# Reshaping a nanobody against ureidoglycolate hydrolase

The target is ureidoglycolate hydrolase from Alphaproteobacteria: MTSGHGIEIETLTPEAFAPFGRVFHPHEIPDFDLPTKSVHRFPWQCDGPLILQLISFKPQPFKVHKIERHFHVTESRMHIGGSPTVIVVSEPAEEVPTPAKLRAFRLDRQGIMFKLGTWHAVDAYPLGNEPGLFLFLSDKETQSELFDNPVAEPKRSIIRTYDENPPEILVD

The starting binder is a nanobody: EVQLVESGGGLVQTGDSLRLSCAASGSLDGVELMAWFRQAPGKQRELVARVTFGGGLWYADFAKVRFTISRDTAKQTVYLQMSSLRPEDTAVYYCAVRKWDLAYWGQGTQVTVSS

The predicted pose of the binder on its target:
């Protein structure tokens, strides 16, 4: 008998997210500590031209249909408005994560930066009737292979589909 | 998984010099910076100086002229050379390391500067 594959929504903390990437949260040890501000750097890896996008994730069923990973940018997402929104992730690995290896995090005016190769759902899942609004930092070539000039076999990303039994995020 | 041990503190006179050492053990993979903090009685802990993995240096204003942070990567050790010490430098000095988003702290070493 296989248990249900519901993914519980976790609170976003740097500790909990560490296997997947970084949370944009003040460091205990700032890079600079000036009289009027402290500066907290998050080194970004990208080997090509950058693109900053604003993405509005529409309310949708809490089912993970597609998962992807990127190798040329530490893609970043910052929730800046609208409904609190869930992201789904798994550790970098060659094999497609089984549903049991998926973890979900609630973002509400919080942001993250994925490690290279972190598996993440293509979509994000608003927890209300309004879209979730994100600043979305990536590289032009990765986005081109996926959207502008889509290719059958992207060289900068891997995309996989959960066709028969898409994993479900447990709300409530 | 990173352990830090400070040494070199003690009781000194105004105008003296001290060199603090911090020996790190465990894995340093993913270390972004190493730092010295200090905490005087009744005050909040404050950043004194830090060195990034690439060697970038930063000092608080009170430390810029009189203190030098350095490291010996072969020995996994970071140093704080303090000169022209003053009574207001009296504090517990802590070594710290930032590895990814996590901070690791030493136990601290007492520096007392008498007038």
């Amino acid at each position: 008998m296989t248990s249900g594959h519901g993914i519980e929504i976790e609170t976003l903390t740097p500790e909990a997210f560490a296997p997947f990437g970084r949370v944009f949260h003040p460091h205990e040890i700032p890079d600079f500590d000036l009289p009027t501000k402290s500066v907290h750097r998050f080194p970004w890896q990208c080997d090509g031209p950058l693109i900053l996008q604003l993405i509005s994730f529409k309310p949708q069923p809490f089912k993970v249909h597609k998962i992807e990973r990127h190798f040329h940018v530490t893609e970043s997402r910052m929730h800046i408005g609208g409904s609190p929104t869930v992201i789904v992730v798994s550790e970098p690995a060659e094999e497609v994560p089984t549903p049991a290896k998926l973890r979900a995090f609630r973002l509400d005016r919080q942001g993250i930066m994925f490690k290279l190769g972190t598996w993440h759902a293509v979509d994000a899942y608003p927890l209300g009737n309004e879209p979730g609004l994100f600043l979305f930092l990536s590289d032009k070539e990765t986005q081109s292979e996926l959207f502008d000039n889509p290719v059958a076999e992207p060289k900068r990303s891997i995309i996989r589909t959960y066709d028969e039994n898409p994993p479900e995020i447990l709300v409530d | 998984e990173v352990q830090l041990v400070e040494s070199g503190g003690g009781l000194v006179q105004t105008g003296d010099s001290l060199r603090l050492s911090c020996a790190a053990s465990g894995s340093l993979d993913g270390v972004e910076l190493m730092a010295w903090f200090r905490q005087a009685p009744g005050k909040q802990r404050e950043l004194v100086a830090r060195v990034t993995f690439g060697g970038g240096l930063w000092y608080a204003d009170f430390a810029k002229v009189r203190f030098t942070i350095s490291r010996d990567t072969a020995k996994q050790t970071v140093y704080l050379q303090m000169s022209s010490l003053r009574p207001e430098d009296t504090a517990v000095y802590y070594c710290a390391v930032r590895k990814w988003d996590l901070a690791y702290w030493g136990q601290g070493t007492q520096v007392t500067v008498s007038s």

The site centers on a target loop running from His27 to Pro30, whose hydrophobic Ile29 is surrounded by binder side chains. Flanking strands supply the positive Arg22 and the negative Asp31, and a nearby helix carries Glu15.

All structures and binding effects here are inferred by computation, not observed in experiments. Residues are numbered sequentially along each chain, not by an antibody scheme.

## 1. What does Trp100Tyr do?

The binder's Trp100, in the CDR3 loop, hydrogen-bonds through its backbone to target Arg22. Tyrosine is predicted to bind about equally well, so the starting design remains the current lead.

Tyr100 only grazes Arg22, while binder Asp101 trades a hydrogen bond to the target's Val23 backbone for one to His27. These shifts may roughly cancel.

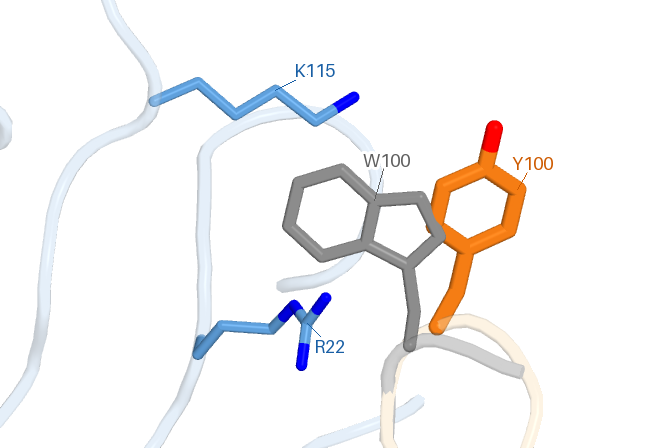
Trp100Tyr beside target Arg22 and Lys115, with the old side chain gray, the new one orange and target residues blue. Only one of the repeated predictions is pictured each time, with dashes for its possible hydrogen bonds; the discussion ignores those that don't recur across predictions.

## 2. How does Val97Leu fare?

Val97 in CDR3 brushes target Ile29. The replacement is predicted to be tolerated, without benefit, and is set aside. Leucine's contact is just as faint, suggesting that the extra carbon finds little to do.

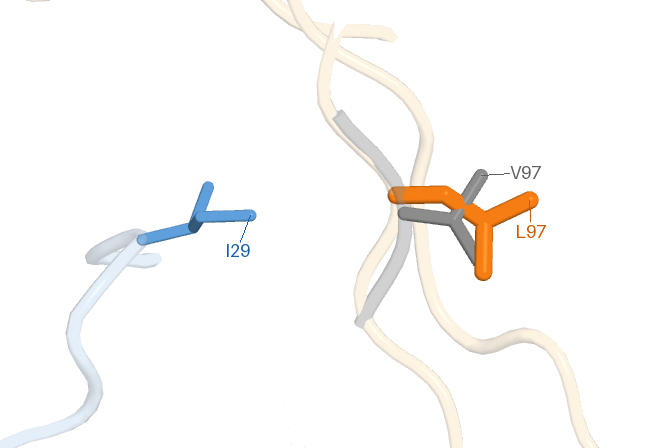
Val97Leu near target Ile29.

## 3. What happens with Arg98Gly?

Arg98 in CDR3 rests against target His27, hydrogen-bonds to the Ile29 backbone and forms a salt bridge with Asp31, though it lies near the like-charged Arg22. Glycine brings a large predicted loss.

No reliable complex emerges. Losing arginine's interactions, and perhaps loosening the loop, probably outweighs any relief from repulsion.

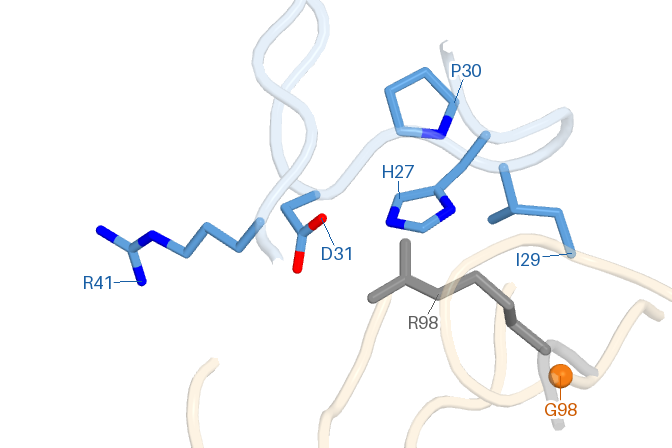
Arg98Gly, overlaid on the earlier pose, with target His27, Ile29 and Asp31.

## 4. What comes of Arg50Trp?

Arg50 in CDR2 hydrogen-bonds to the backbone of target Asp31. With tryptophan, the design is predicted to bind more weakly, and its placement is uncertain. A rigid ring probably cannot reach that backbone as flexible arginine does.

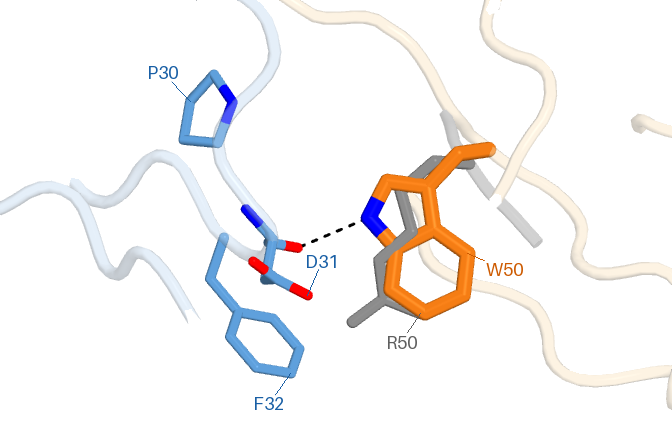
Arg50Trp beside target Pro30, Asp31 and Phe32.

## 5. How do Glu32Arg and Ala96Lys act together?

Glu32 in CDR1 forms a salt bridge with target Arg22, and Ala96 in CDR3 sits against target Ile29. The pair is far inferior by the score.

There is no dependable structure to inspect. Arginine would face another positive charge, and lysine would crowd a hydrophobic contact, but either could be responsible.

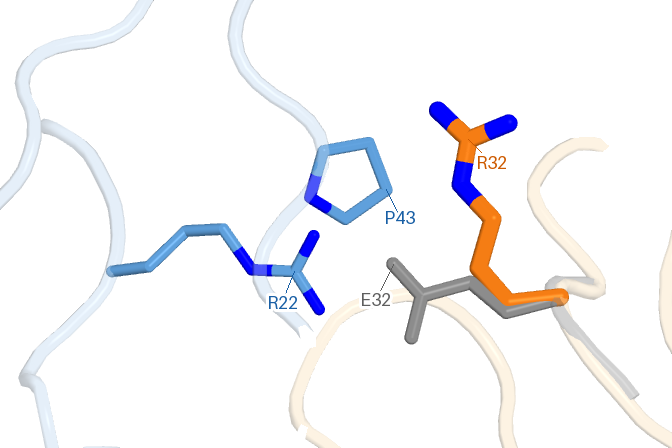
Glu32Arg, overlaid on the earlier pose, with target Arg22 and Pro43.

## 6. What follows from Leu33Phe?

Leu33 in CDR1 touches target Ile29 and Asp31. The predicted effect is strongly negative, and the binding geometry is unresolved. A broad aromatic ring may be too bulky for this space.

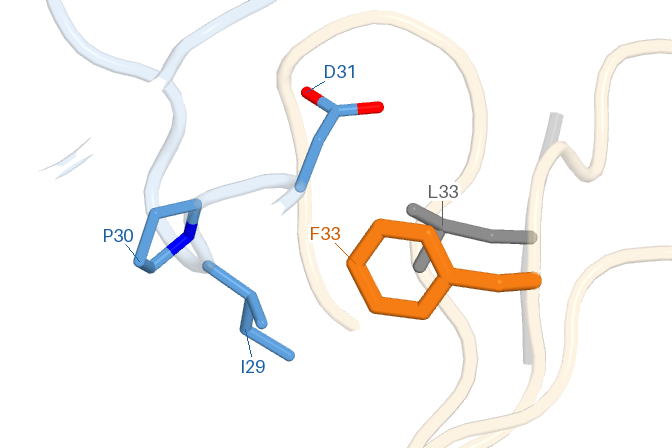
Leu33Phe with target Ile29, Pro30 and Asp31.

## 7. What does Asp101Pro change?

Asp101 in CDR3 lies against target Arg22, forms a salt bridge with it and hydrogen-bonds to the Val23 backbone. The proline variant is predicted to bind more tightly and becomes the current lead.

Pro101 gives up those interactions and settles against Pro14, Glu15 and Ala18 on the target helix. Binder Trp100 loses its backbone hydrogen bond but gains packing with target Pro14, His27 and Phe42, and binder Arg98 no longer sits close to Arg22's charge. Proline restricts the backbone, so it may favor a loop shape whose fit is worth more than the lost polar bonds.

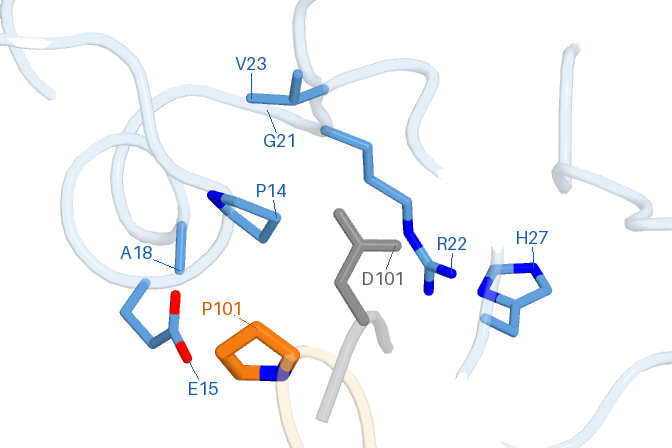
Asp101Pro among target Pro14, Glu15, Ala18, Arg22 and Val23.

## 8. What is the effect of Ala103Ser?

Ala103 in CDR3 contacts target Glu28 and Ile29. Predicted binding is essentially unchanged, and alanine stays. Serine, similarly small, keeps both contacts, although binder Leu102 loses touch with target Glu15.

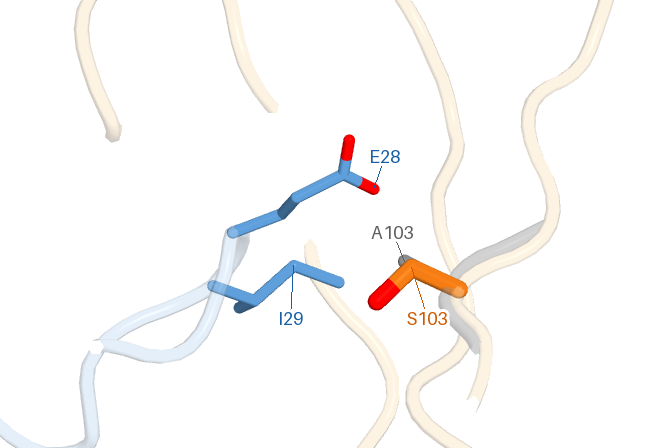
Ala103Ser beside target Glu28 and Ile29.

## 9. How does Leu102Tyr turn out?

In the current lead, CDR3's Leu102 leans on target Glu15. Tyrosine is predicted to be very damaging. The variant cannot be placed reliably, perhaps because the longer, stiffer side chain fits poorly beside the helix.

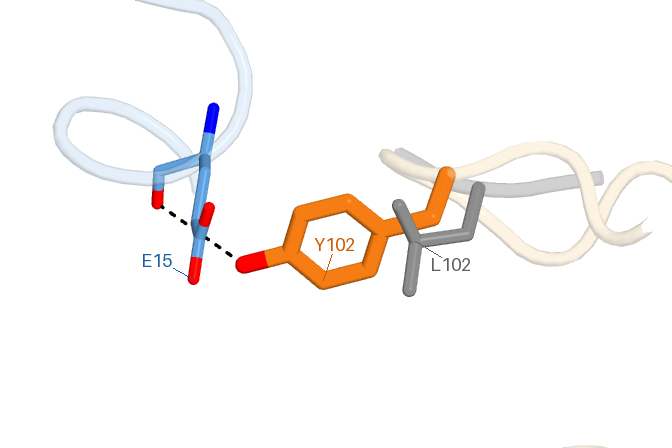
Leu102Tyr next to target Glu15.

## 10. What about Arg50Phe?

This round returns to binder Arg50, which hydrogen-bonds to the target's Asp31 backbone. The predicted loss is large, with no trustworthy arrangement of the complex. Phenylalanine's side chain cannot donate a hydrogen bond, and both aromatic replacements suggest a need for a flexible donor here.

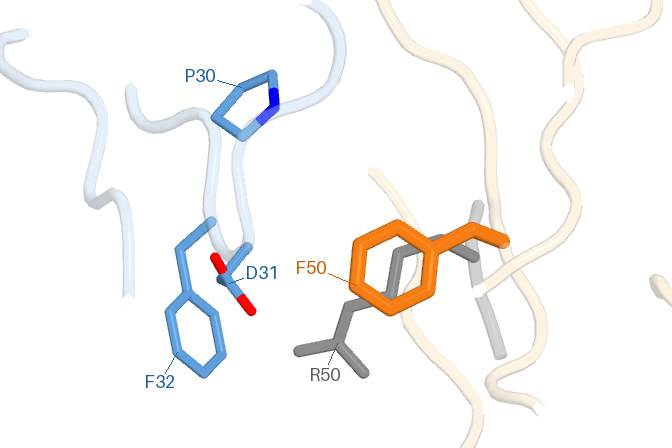
Arg50Phe beside target Pro30, Asp31 and Phe32.

## 11. What do Glu32Trp and Arg98Ile do as a pair?

Binder Glu32 pairs with target Arg22, while binder Arg98 engages His27, Ile29 and Asp31. The double replacement is predicted to bind far more weakly.

Its contacts are uncertain, but neither new side chain can form a salt bridge. The result echoes Arg98Gly, though this round cannot divide the blame.

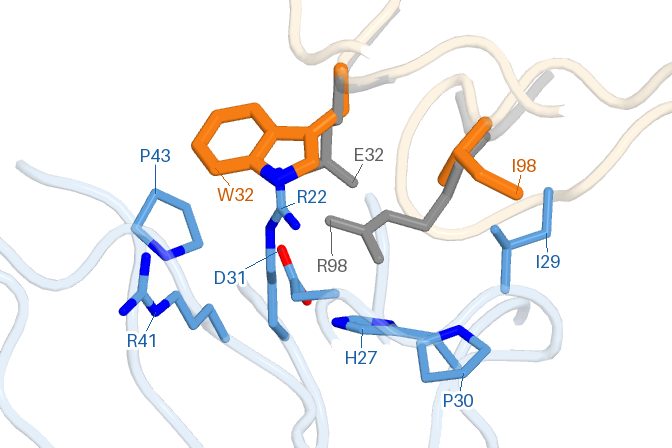
Arg98Ile and Glu32Trp, overlaid on the earlier pose, with target Arg22, His27, Ile29 and Asp31.

## 12. Where does Pro101Lys take the design?

Binder Pro101 nestles against target Pro14, Glu15 and Ala18. Lysine is far inferior by the score and yields no convincing complex. It likely releases proline's constraint on the loop, and may also bring positive charge near target Arg22.

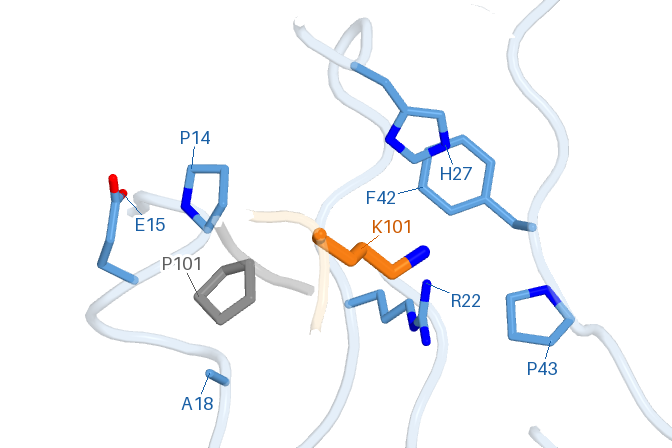
Pro101Lys, overlaid on the earlier pose, with target Pro14, Glu15, Ala18 and Arg22.

## 13. How do Leu33Ile and Gly56Asp fare?

Binder Leu33 now touches only target Ile29, and Gly56 in CDR2 has no consistent partner. Together the replacements bring a predicted gain, and both enter the current lead.

Ile33 meets both Ile29 and Asp31, and binder Arg98 adds packing against Ile29. Asp56 makes no lasting target contact. Isoleucine's branching may fit the site better, but neither replacement is tested alone, so the credit belongs to the pair.

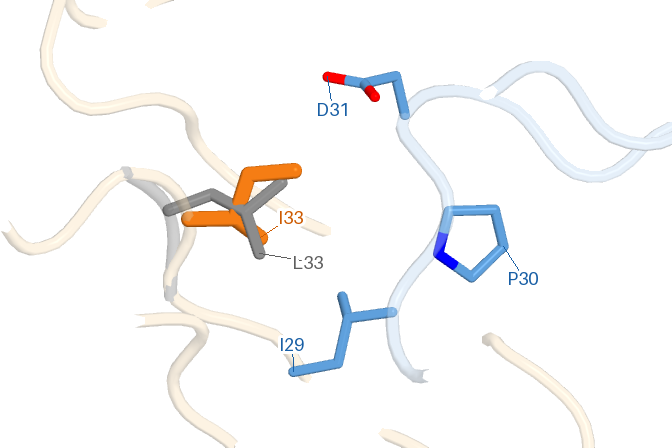
Leu33Ile with target Ile29, Pro30 and Asp31.

## 14. What does Trp100Tyr do in the current lead?

Binder Trp100 lies against target Pro14, Arg22, His27 and Phe42. Tyrosine is predicted to be advantageous and is carried forward.

Tyr100 lets go of Pro14 and Phe42, keeps Arg22 and His27, and hydrogen-bonds to the target's Val23 backbone. The same replacement is neutral in round 1. Plausibly, Asp101Pro has since repositioned the loop and freed Val23 for a new partner, which shows why a replacement can deserve another look after its neighbors change.

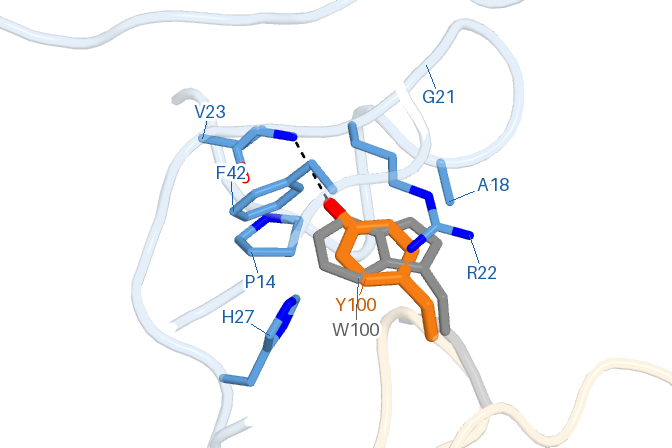
Trp100Tyr among target Pro14, Arg22, Val23, His27 and Phe42.

## 15. How does Ala103Ser behave in this setting?

Binder Ala103 still rests on target Glu28 and Ile29. The predicted effect is neutral, and the current lead stands. Serine makes the same contacts, its hydroxyl apparently adding nothing useful.

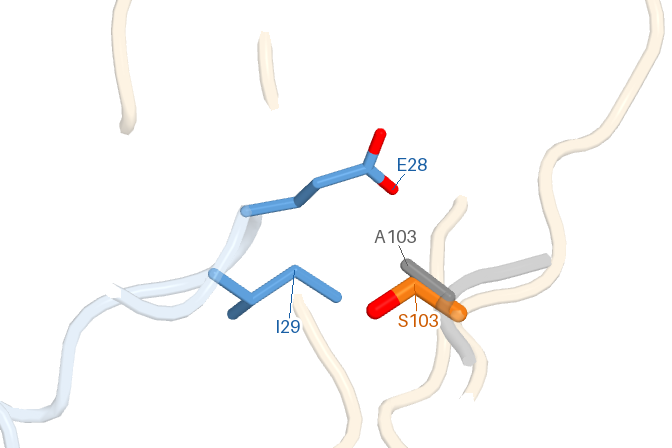
Ala103Ser with target Glu28 and Ile29.

## 16. What comes of Val97Met?

Binder Val97 remains in marginal contact with target Ile29. Methionine is about level by the score and is not kept. It too only skims Ile29, while binder Ile33 loses its packing there. As with leucine, extra length seems to buy nothing.

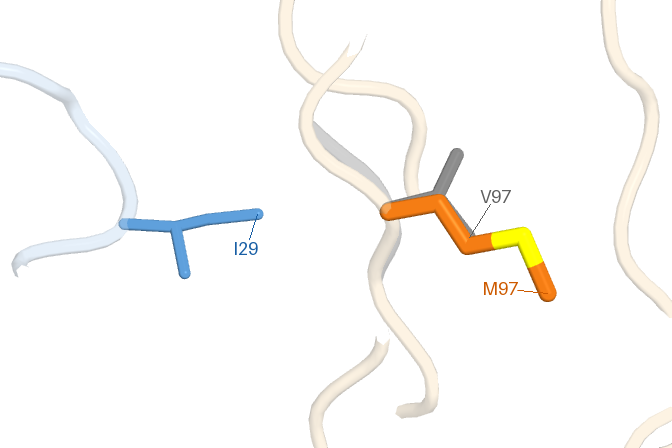
Val97Met near target Ile29.

## 17. What happens with Glu32Gly?

Binder Glu32 holds its salt bridge to target Arg22. Glycine gives a predicted loss and is rejected.

Gly32 has no stable target contact, and binder Ile33 slips off target Ile29. This single replacement suggests that glutamate contributes through charge pairing, though glycine may also unsettle CDR1.

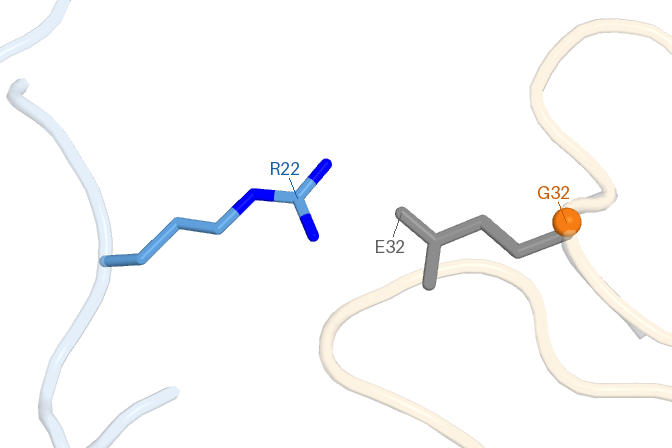
Glu32Gly beside target Arg22.

## 18. How do Leu28Met and Ala103Ser combine?

Leu28 in CDR1 has no regular contact with the target, and binder Ala103 touches target Glu28 and Ile29. The pair is predicted to be tolerated, with no gain, and is left out.

Met28 finds no steady partner and Ser103 keeps alanine's contacts, which may explain the indifference. The binder's framework residue Leu47 loses contact with target Asp33.

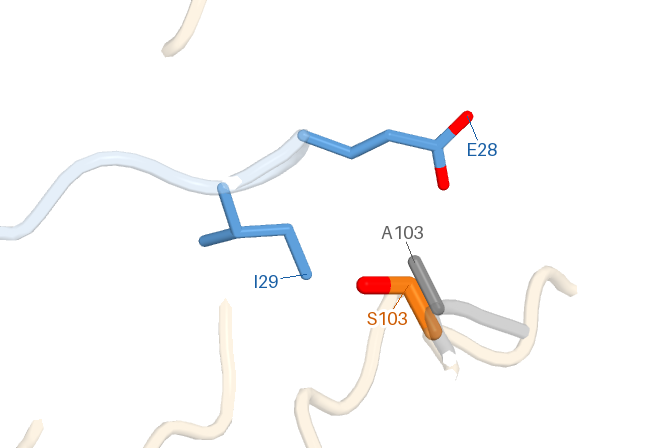
Ala103Ser next to target Glu28 and Ile29.

## What this target wants from a binder

The best design carries Leu33Ile, Gly56Asp, Trp100Tyr and Asp101Pro. It is far superior to the start by the score, and its interface is modelled with confidence.

Its sequence is: EVQLVESGGGLVQTGDSLRLSCAASGSLDGVEIMAWFRQAPGKQRELVARVTFGGDLWYADFAKVRFTISRDTAKQTVYLQMSSLRPEDTAVYYCAVRKYPLAYWGQGTQVTVSS

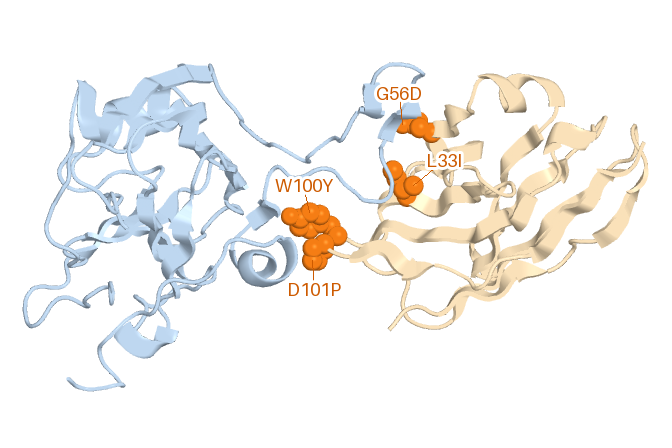
The final complex, with the target pale blue, the binder pale orange and side chains that differ from the start as orange spheres.

The predictions favor a snug enclosure for target Ile29, built from binder Ile33, Phe37, Ala96, Arg98 and Ala103. Around it they favor complementary charges, with binder Glu32 facing target Arg22 and binder Arg98 facing target Asp31. The target's backbone offers hydrogen bonds too: Asp31 to binder Arg50, Ile29 to Arg98 and Val23 to Tyr100. Against the helix, the preferred binder residues are a compact, rigid Pro101 and an aliphatic Leu102, and tyrosine's advantage at 100 appears only in a design that has this proline.

The predictions argue against the aromatic replacements tried at binder positions 33, 50 and 102, against lysine at 101, and against stripping the charged side chains from 32 or 98. Modest replacements at 97 and 103 are tolerated but offer no predicted gain.